Mutating an antibody against thioredoxin

The target is thioredoxin from Bacteroidota: MALEITDANFEELVLKSDKPVLIDFWAEWCGPCRMVGPVVEELAKEYDGKAVIGKVNVDLNSGISAKYGIRNIPTLLYFKNGEVVDKQVGVVPKSALAAKLDAQM

The starting antibody Fv, with heavy (HC) and light (LC) chains each numbered sequentially: VH: QVQLVQSGAEVKKPGASVKVSCKAFGYSVTKSYMHWVRQAPGQGLEWVGWINFETDNTRYAQKFQGRVTMTRDTSISTAYMELSRLRSDDTAVYYCARGGPGPLVNVFDYWGQGTMVTVSS VL: DIQMTQSPSSVSASVGDRVTIACQASQSVYNLLNWYQQRPGKAPQLLIYKASTLQSGVPSRFSGSGSGTDFTLTINSLQPEDFATYYCQQEYSERLTFGGGTKLEIK

A model of the two together, with the target as the first chain:
Amino acid sequence: MALEITDANFEELVLKSDKPVLIDFWAEWCGPCRMVGPVVEELAKEYDGKAVIGKVNVDLNSGISAKYGIRNIPTLLYFKNGEVVDKQVGVVPKSALAAKLDAQM
Amino acid sequence: QVQLVQSGAEVKKPGASVKVSCKAFGYSVTKSYMHWVRQAPGQGLEWVGWINFETDNTRYAQKFQGRVTMTRDTSISTAYMELSRLRSDDTAVYYCARGGPGPLVNVFDYWGQGTMVTVSS
Amino acid sequence: DIQMTQSPSSVSASVGDRVTIACQASQSVYNLLNWYQQRPGKAPQLLIYKASTLQSGVPSRFSGSGSGTDFTLTINSLQPEDFATYYCQQEYSERLTFGGGTKLEIK
């Protein structure tokens, strides 16, 4: 299951992670986000123990969204060693998301 | 037993503003969205926008941007839509409609009875 | 904005008939397409959401199909209460849009 990432736990779960991190920025009103969400959940199962897969609800977590300049959703950010290392905007196939994640292994 | 009850009909002159209310019954509004949809006489449905009760965030259709303001008062389970600088082509029935739970927020599962707004000189 | 085109704009039919109403989106909305029924003088009511899921309480003679840009509402064995106007609505875009409506009249 993808982790729920909030303004309160972001530093511990994402920035201090010793694993690659993929974060899906979404909102309930976002139709395209509903296409991406299930793919992110599949990745969370497949990369359990290998990468941290999480989701940020931008309506409830404006701090993270502002910090990374999230203007369009869905946006997926890839983190390694506390820094953004890659980005994907919009709906894309699972294989594209997985390829970017594998590149950070 | 979800019910949405809207304020009564309004007659306005061009250039005025109108504020329509929509009171919700039978559910907690605190994590819900309220949409507004209008229908000119003999015409189809036109989405005006939504308000999120939890966050006070709004989204409006482009043609209403700058003229519409949606607000809410969670303590009385009521949403409001205010339309300013009225024109004769704003004459319509204005509906509130509830967004469903979670992934269904843009599915309008319950509607108010409608409020007729007539703009005439 | 995503334009939704309904066809036909009106249709005349008899009780017991099968009627098919089409809705076309100007770009893919995946399955994020809803259908509403509006009887004369009444507020709209939800019939179908996510292209093919019937809302609770909607008779099984109603069905929805399609994905992407092309969608269909089918009414089998029309009943007197089915004479109404039908609207599709896409929920893919952040700005929601309706089709122009299809008026179903008694022949």
């Amino acid at each position: 299951m993808a982790l729920e990432i909030t303004d309160a736990n972001f530093e511990e779960l994402v920035l201090k992670s010793d694993k690659p991190v993929l974060i899906d920025f979404w909102a309930e009103w976002c139709g395209p986000c509903r296409m991406v969400g299930p793919v992110v959940e599949e990745l969370a199962k497949e990369y359990d123990g290998k990468a941290v897969i999480g989701k940020v609800n931008v309506d409830l977590n404006s701090g993270i969204s502002a910090k990374y300049g999230i203007r369009n959703i869905p946006t997926l950010l890839y983190f390694k060693n506390g820094e953004v290392v890659d980005k994907q905007v919009g709906v894309v196939p699972k294989s594209a998301l997985a390829a970017k994640l594998d590149a950070q292994m | 037993q979800v019910q949405l009850v809207q304020s009564g009909a309004e007659v306005k002159k061009p250039g005025a503003s109108v504020k329509v209310s929509c009171k919700a019954f039978g559910y907690s509004v605190t994590k819900s969205y309220m949409h507004w949809v209008r229908q000119a006489p003999g015409q189809g449905l036109e989405w005006v926008g939504w308000i999120n009760f939890e966050t006070d965030n709004t989204r409006y259709a482009q043609k209403f941007q700058g003229r519409v303001t949606m607000t809410r008062d969670t303590s009385i389970s009521t949403a409001y839509m205010e339309l300013s600088r009225l024109r004769s082509d704003d004459t319509a029935v204005y509906y509130c409609a509830r967004g469903g739970p979670g992934p269904l927020v843009n599915v309008f599962d319950y509607w108010g009875q409608g409020t007729m707004v007539t703009v005439s000189s | 904005d995503i334009q939704m085109t309904q066809s036909p704009s009106s249709v005349s039919a008899s009780v017991g008939d099968r009627v098919t109403i089409a809705c076309q989106a100007s770009q893919s909305v995946y399955n994020l397409l809803n259908w509403y029924q509006q009887r004369p003088g009444k507020a709209p009511q939800l019939l179908i959401y996510k292209a093919s899921t019937l809302q609770s309480g909607v008779p099984s003679r109603f069905s929805g199909s399609g994905s992407g840009t092309d969608f269909t509402l089918t009414i089998n064995s029309l009943q007197p209460e089915d004479f109404a106007t039908y609207y599709c609505q896409q929920e893919y875009s952040e700005r929601l849009t309706f089709g122009g409506g299809t008026k179903l009249e008694i022949k």

All structures and outcomes here are computed predictions, plausible but untested by experiment.

Problem 1. HC Tyr33 in CDR-H1 rests against target Trp29 and hydrogen-bonds to target Asp59, while HC Gly102 in CDR-H3 grazes target Glu28. Does the HC Y33P + G102I variant hold the target as well as before?

Solution. No, it is predicted to hold far less well, with no reliable binding position. Losing the tyrosine's ring and hydroxyl may be responsible, though the mutations are not separated. The start remains the working design.

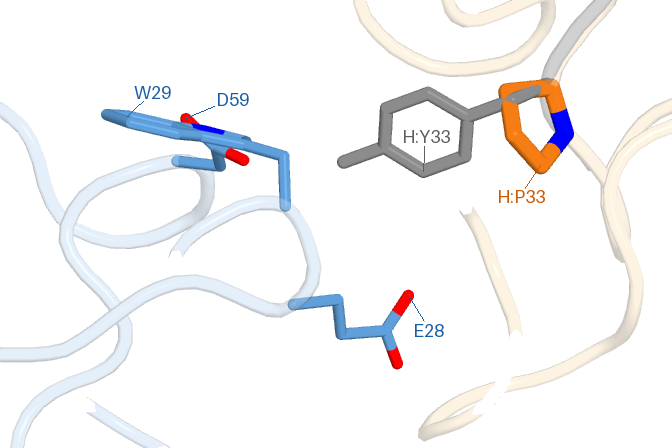
HC Y33P overlaid on the earlier pose, with the old side chain gray, the new one orange, and target Glu28, Trp29 and Asp59 blue. Throughout, dashed lines are the polar contacts of just the one model drawn; the description keeps to bonds found in a majority of the models.

Problem 2. HC Arg59 in CDR-H2 lies against target Trp29, and LC Tyr30 in CDR-L1 against target Met35. Explain what HC R59V + LC Y30W does to binding.

Solution. It greatly impairs predicted binding, and the antibody's placement becomes uncertain. Valine may be too short, tryptophan too bulky, or both.

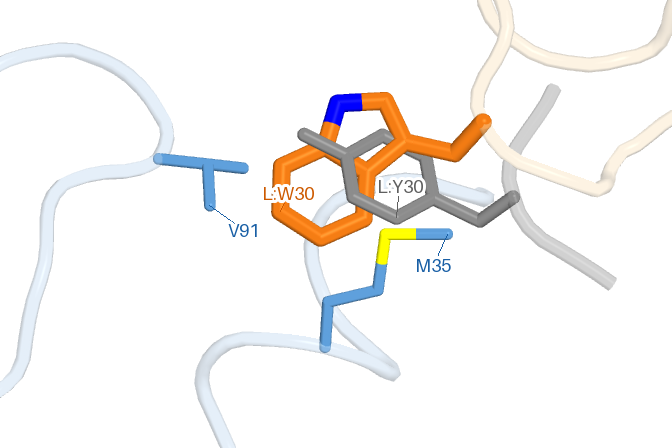
LC Y30W with target Met35 and Val91.

Problem 3. LC Leu32 in CDR-L1 touches Gly31 and Met35 on a target helix. For LC L32M, indicate the direction of any change in binding.

Solution. Upward: predicted binding improves, and this becomes the working design. LC Met32 touches target Gly31 and Arg34, and HC Val105 gains contact with target Trp29. The longer, unbranched side chain probably follows the helix more easily.

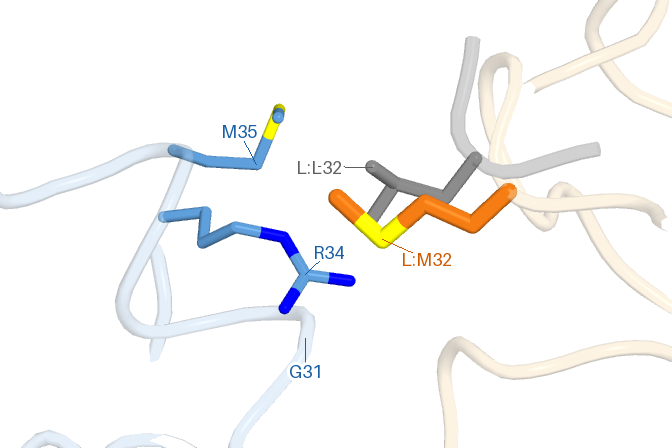
LC L32M with target Gly31, Arg34 and Met35.

Problem 4. In CDR-H3, HC Gly102 grazes target Glu28, and the backbone of HC Pro103 hydrogen-bonds to target Arg34. Gain, loss or no change from HC G102Y + P103M?

Solution. A predicted gain, and both mutations are carried forward. HC Met103 keeps the backbone bond and adds packing against target Arg34, HC Tyr102 only brushes target Glu28, and HC Tyr33 loses its bond to target Asp59. Added packing may help, but neither mutation can take sole credit.

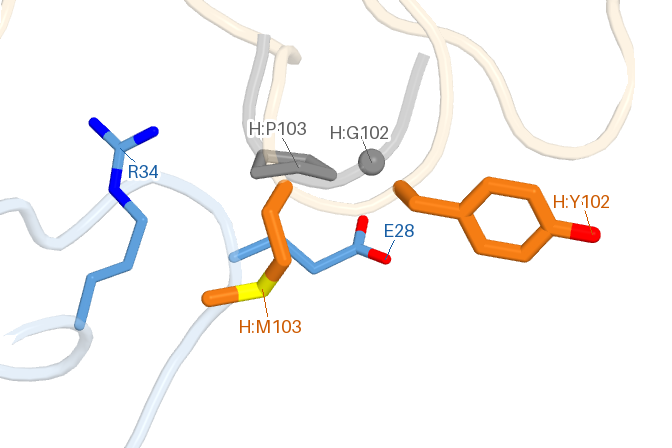
HC G102Y + P103M with target Glu28 and Arg34.

Problem 5. LC Met32 now touches target Gly31, Arg34 and Met35. Does the LC M32L variant hold on as well as the working design?

Solution. No, it is predicted to hold less well, so methionine stays. Leucine keeps the other contacts but misses target Arg34, supporting the idea that reach matters here.

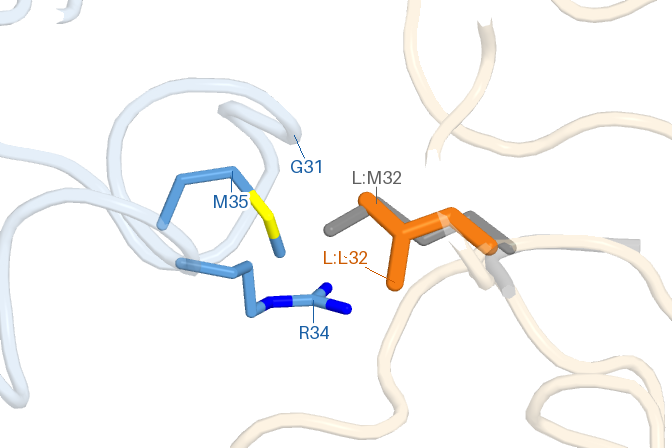
LC M32L with target Gly31, Arg34 and Met35.

Problem 6. LC Tyr30 meets target Met35, and LC Met32 spans target Gly31, Arg34 and Met35. Explain what LC Y30M + M32Y does to binding.

Solution. It severely impairs predicted binding, leaving no dependable placement. The ring and the flexible chain apparently cannot trade places along this helix.

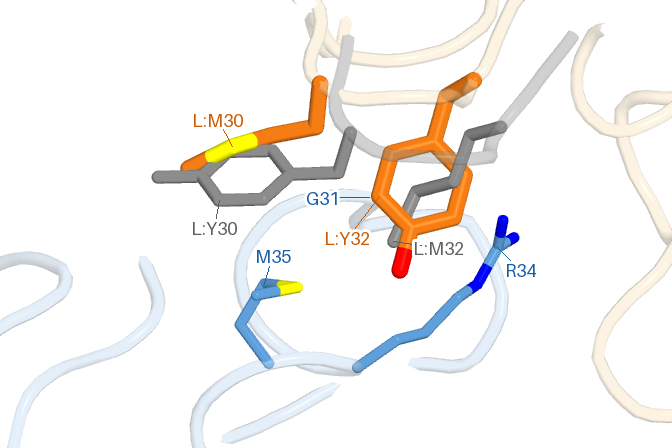
LC Y30M + M32Y with target Gly31, Arg34 and Met35.

Problem 7. HC Thr55 in CDR-H2 touches target Asp59, and HC Val105 in CDR-H3 touches target Glu28 and Trp29. Which way, if any, does HC T55R + V105I move binding?

Solution. Sharply downward, in the prediction. HC Arg55 bonds to the backbone of target Asp59 and contacts both it and target Leu60, while HC Ile105 keeps valine's partners. LC Lys50 now sits near target Arg34, so repulsion between positive charges may outweigh the added contacts.

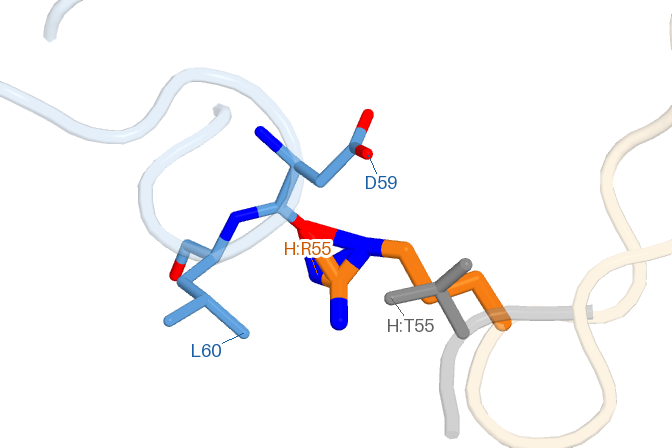
HC T55R with target Asp59 and Leu60.

Problem 8. HC Trp50 in CDR-H2 presses against Trp29 in a target loop. Gain, loss or no change from HC W50Y?

Solution. A predicted loss. Tyrosine still meets target Trp29, but its smaller ring probably covers it less fully.

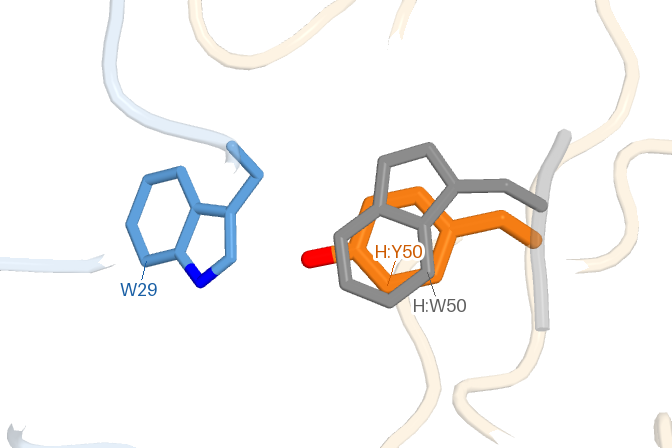
HC W50Y with target Trp29.

Problem 9. HC Arg59 also borders target Trp29. Does the HC R59I variant hold on as well as before?

Solution. No, its predicted hold is far weaker. Isoleucine still touches target Trp29, and HC Tyr33 regains its bond to target Asp59, so the contacts do not explain the drop. Arginine's long chain and flat, charged tip may suit an aromatic neighbor better than a short, branched chain does.

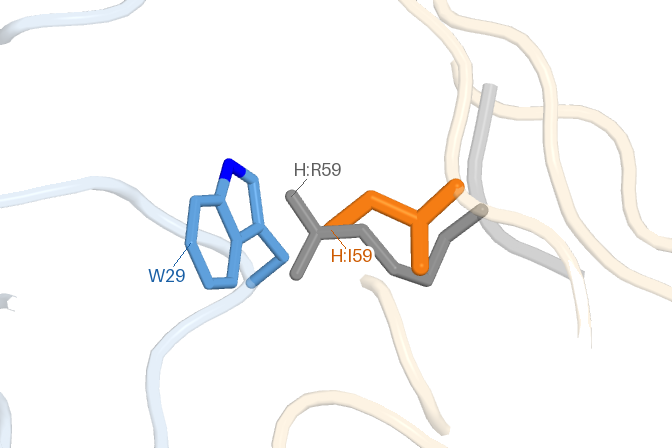
HC R59I with target Trp29.

Problem 10. HC Tyr33 contacts target Trp29, and LC Tyr30 contacts target Met35. Explain what HC Y33N + LC Y30L does to binding.

Solution. It greatly impairs predicted binding, and no convincing complex emerges. Removing both rings probably costs too much packing surface.

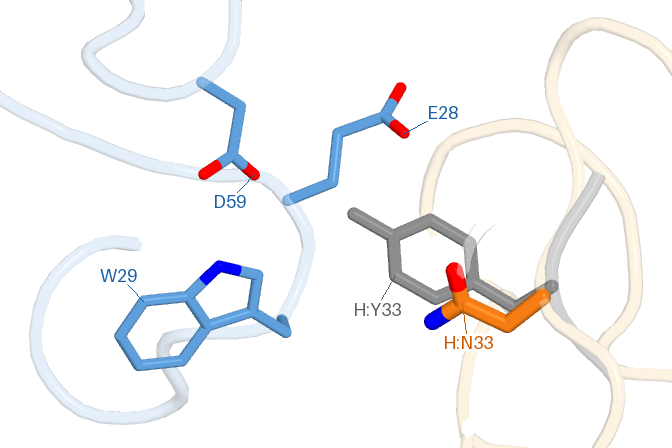
HC Y33N overlaid on the earlier pose, with target Glu28, Trp29 and Asp59.

Problem 11. HC Met103 holds target Arg34 through packing and a backbone bond, while LC Tyr30 meets target Met35. For HC M103G + LC Y30L, indicate the direction of any change.

Solution. Downward: predicted binding deteriorates greatly. LC Leu30 still meets target Met35, but HC Gly103 hardly reaches target Arg34. LC Met32 also loses that arginine, and LC Tyr92 stops packing against target Gly31. Glycine may loosen the loop, although the missing ring could also matter.

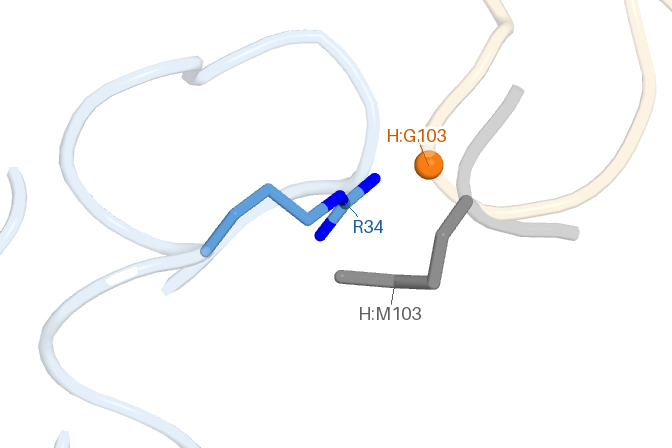
HC M103G with target Arg34.

Problem 12. HC Tyr33 touches target Trp29. LC Tyr92 in CDR-L3 covers target Gly31 and Pro32, with a backbone-to-backbone hydrogen bond to the glycine. Gain, loss or no change from HC Y33M + LC Y92L?

Solution. A large predicted loss, with no trustworthy placement. Hydrophobic chains seem unable to replace a flat ring at one or both sites.

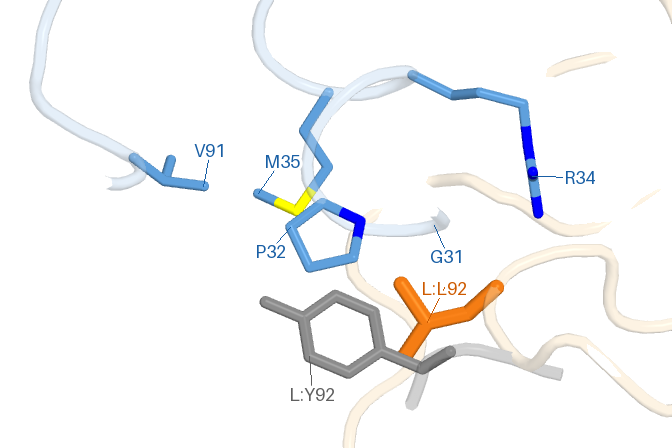
LC Y92L with target Gly31, Pro32, Arg34, Met35 and Val91.

Problem 13. HC Tyr102 brushes target Glu28. Does the HC Y102F variant hold on as well as before?

Solution. Yes, it is predicted to hold about as well, and the working design keeps tyrosine. Phenylalanine makes the same light contact, suggesting the hydroxyl adds little. Target Asp59 switches hydrogen-bond partners from HC Asn57 to HC Tyr33.

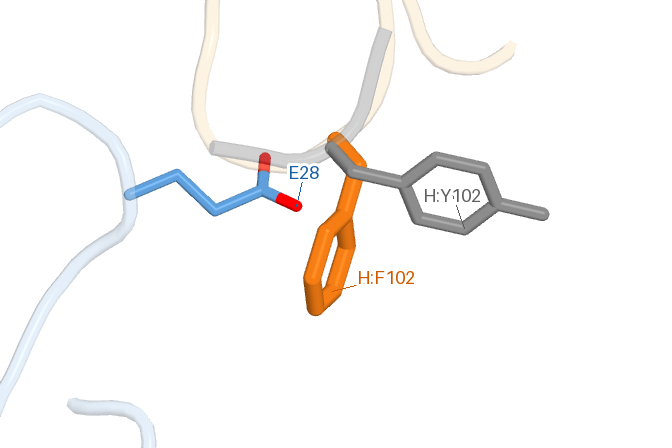
HC Y102F with target Glu28.

Problem 14. Target Arg34 receives packing and a backbone bond from HC Met103, plus a salt bridge from LC Glu91 in CDR-L3. Explain what HC M103T + LC E91W does to binding.

Solution. It severely impairs predicted binding. HC Thr103 retains only the packing, LC Trp91 lies against target Gly31, and LC Tyr92 loses its backbone bond. Depriving the arginine of its opposite charge is a likely cause, though this step does not isolate it.

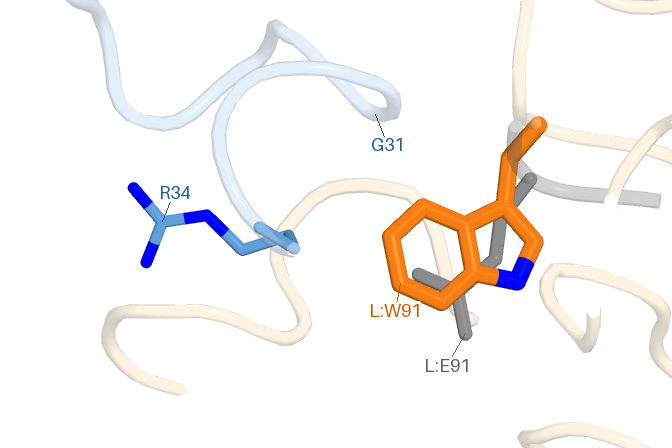
LC E91W with target Gly31 and Arg34.

Problem 15. HC Asn57 in CDR-H2 hydrogen-bonds to target Asp59, and HC Met103 holds target Arg34. Which way, if any, does HC N57L + M103P move binding?

Solution. Upward: predicted binding improves greatly, giving a new working design. HC Leu57 settles against target Asp59 as HC Thr55 lets go, HC Pro103 only skims target Arg34, and HC Tyr33 gains a hydrogen bond to target Glu28. Leucine may improve the fit, or proline may steady CDR-H3; their shares are unknown.

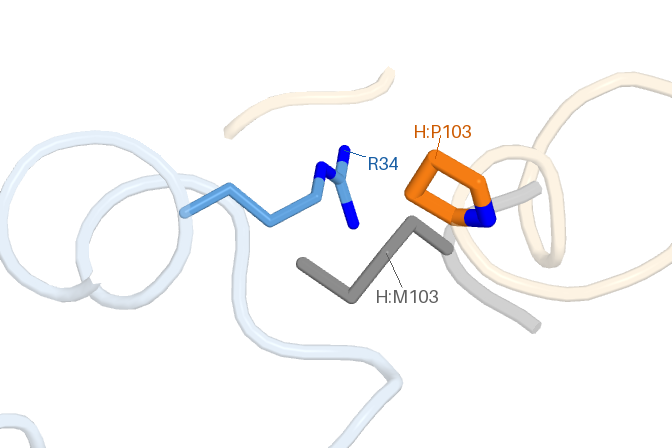
HC M103P with target Arg34.

Problem 16. HC Tyr33 now touches target Glu28 and Trp29 and hydrogen-bonds to the glutamate. Gain, loss or no change from HC Y33D?

Solution. A large predicted loss, without a reliable placement. Aspartate may be repelled by the target's acidic residues, but loss of the ring is what all replacements here share.

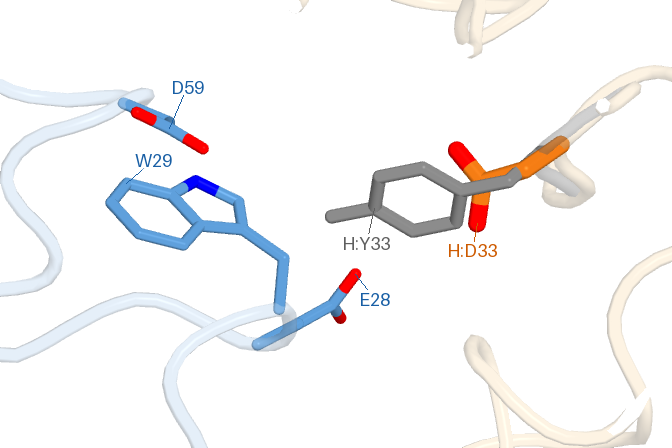
HC Y33D overlaid on the earlier pose, with target Glu28, Trp29 and Asp59.

The best design comes from step 15 and is predicted to bind far better than the start. It carries HC N57L + HC G102Y + LC L32M: VH: QVQLVQSGAEVKKPGASVKVSCKAFGYSVTKSYMHWVRQAPGQGLEWVGWINFETDLTRYAQKFQGRVTMTRDTSISTAYMELSRLRSDDTAVYYCARGGPYPLVNVFDYWGQGTMVTVSS VL: DIQMTQSPSSVSASVGDRVTIACQASQSVYNMLNWYQQRPGKAPQLLIYKASTLQSGVPSRFSGSGSGTDFTLTINSLQPEDFATYYCQQEYSERLTFGGGTKLEIK

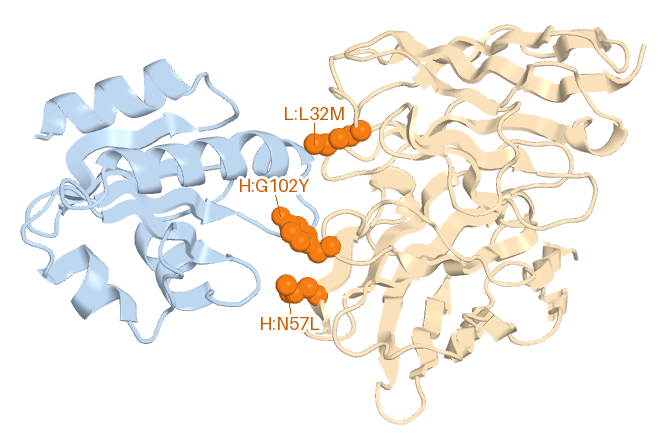
The final complex, with the target pale blue, the antibody pale orange, and side chains that differ from the start as orange spheres.

The predictions favor surrounding target Trp29 with the rings of HC Tyr33 and HC Trp50 and the long side chain of HC Arg59. HC Val105 and LC Glu94 also touch it, and HC Asn106 bonds to its backbone. Along the target helix, they favor flexible LC Met32, aromatic LC Tyr30 and LC Tyr92, and acidic LC Glu91 opposite target Arg34, though only the methionine is tested alone. The best design also pairs HC Pro103 with HC Leu57, which meets target Asp59, and sets a ring at HC 102 against target Trp26 and Glu28.

The predictions argue against shrinking the side chains around target Trp29 and, less certainly, against glycine at HC 103, breaking the salt bridge, or bringing positive charge near target Arg34.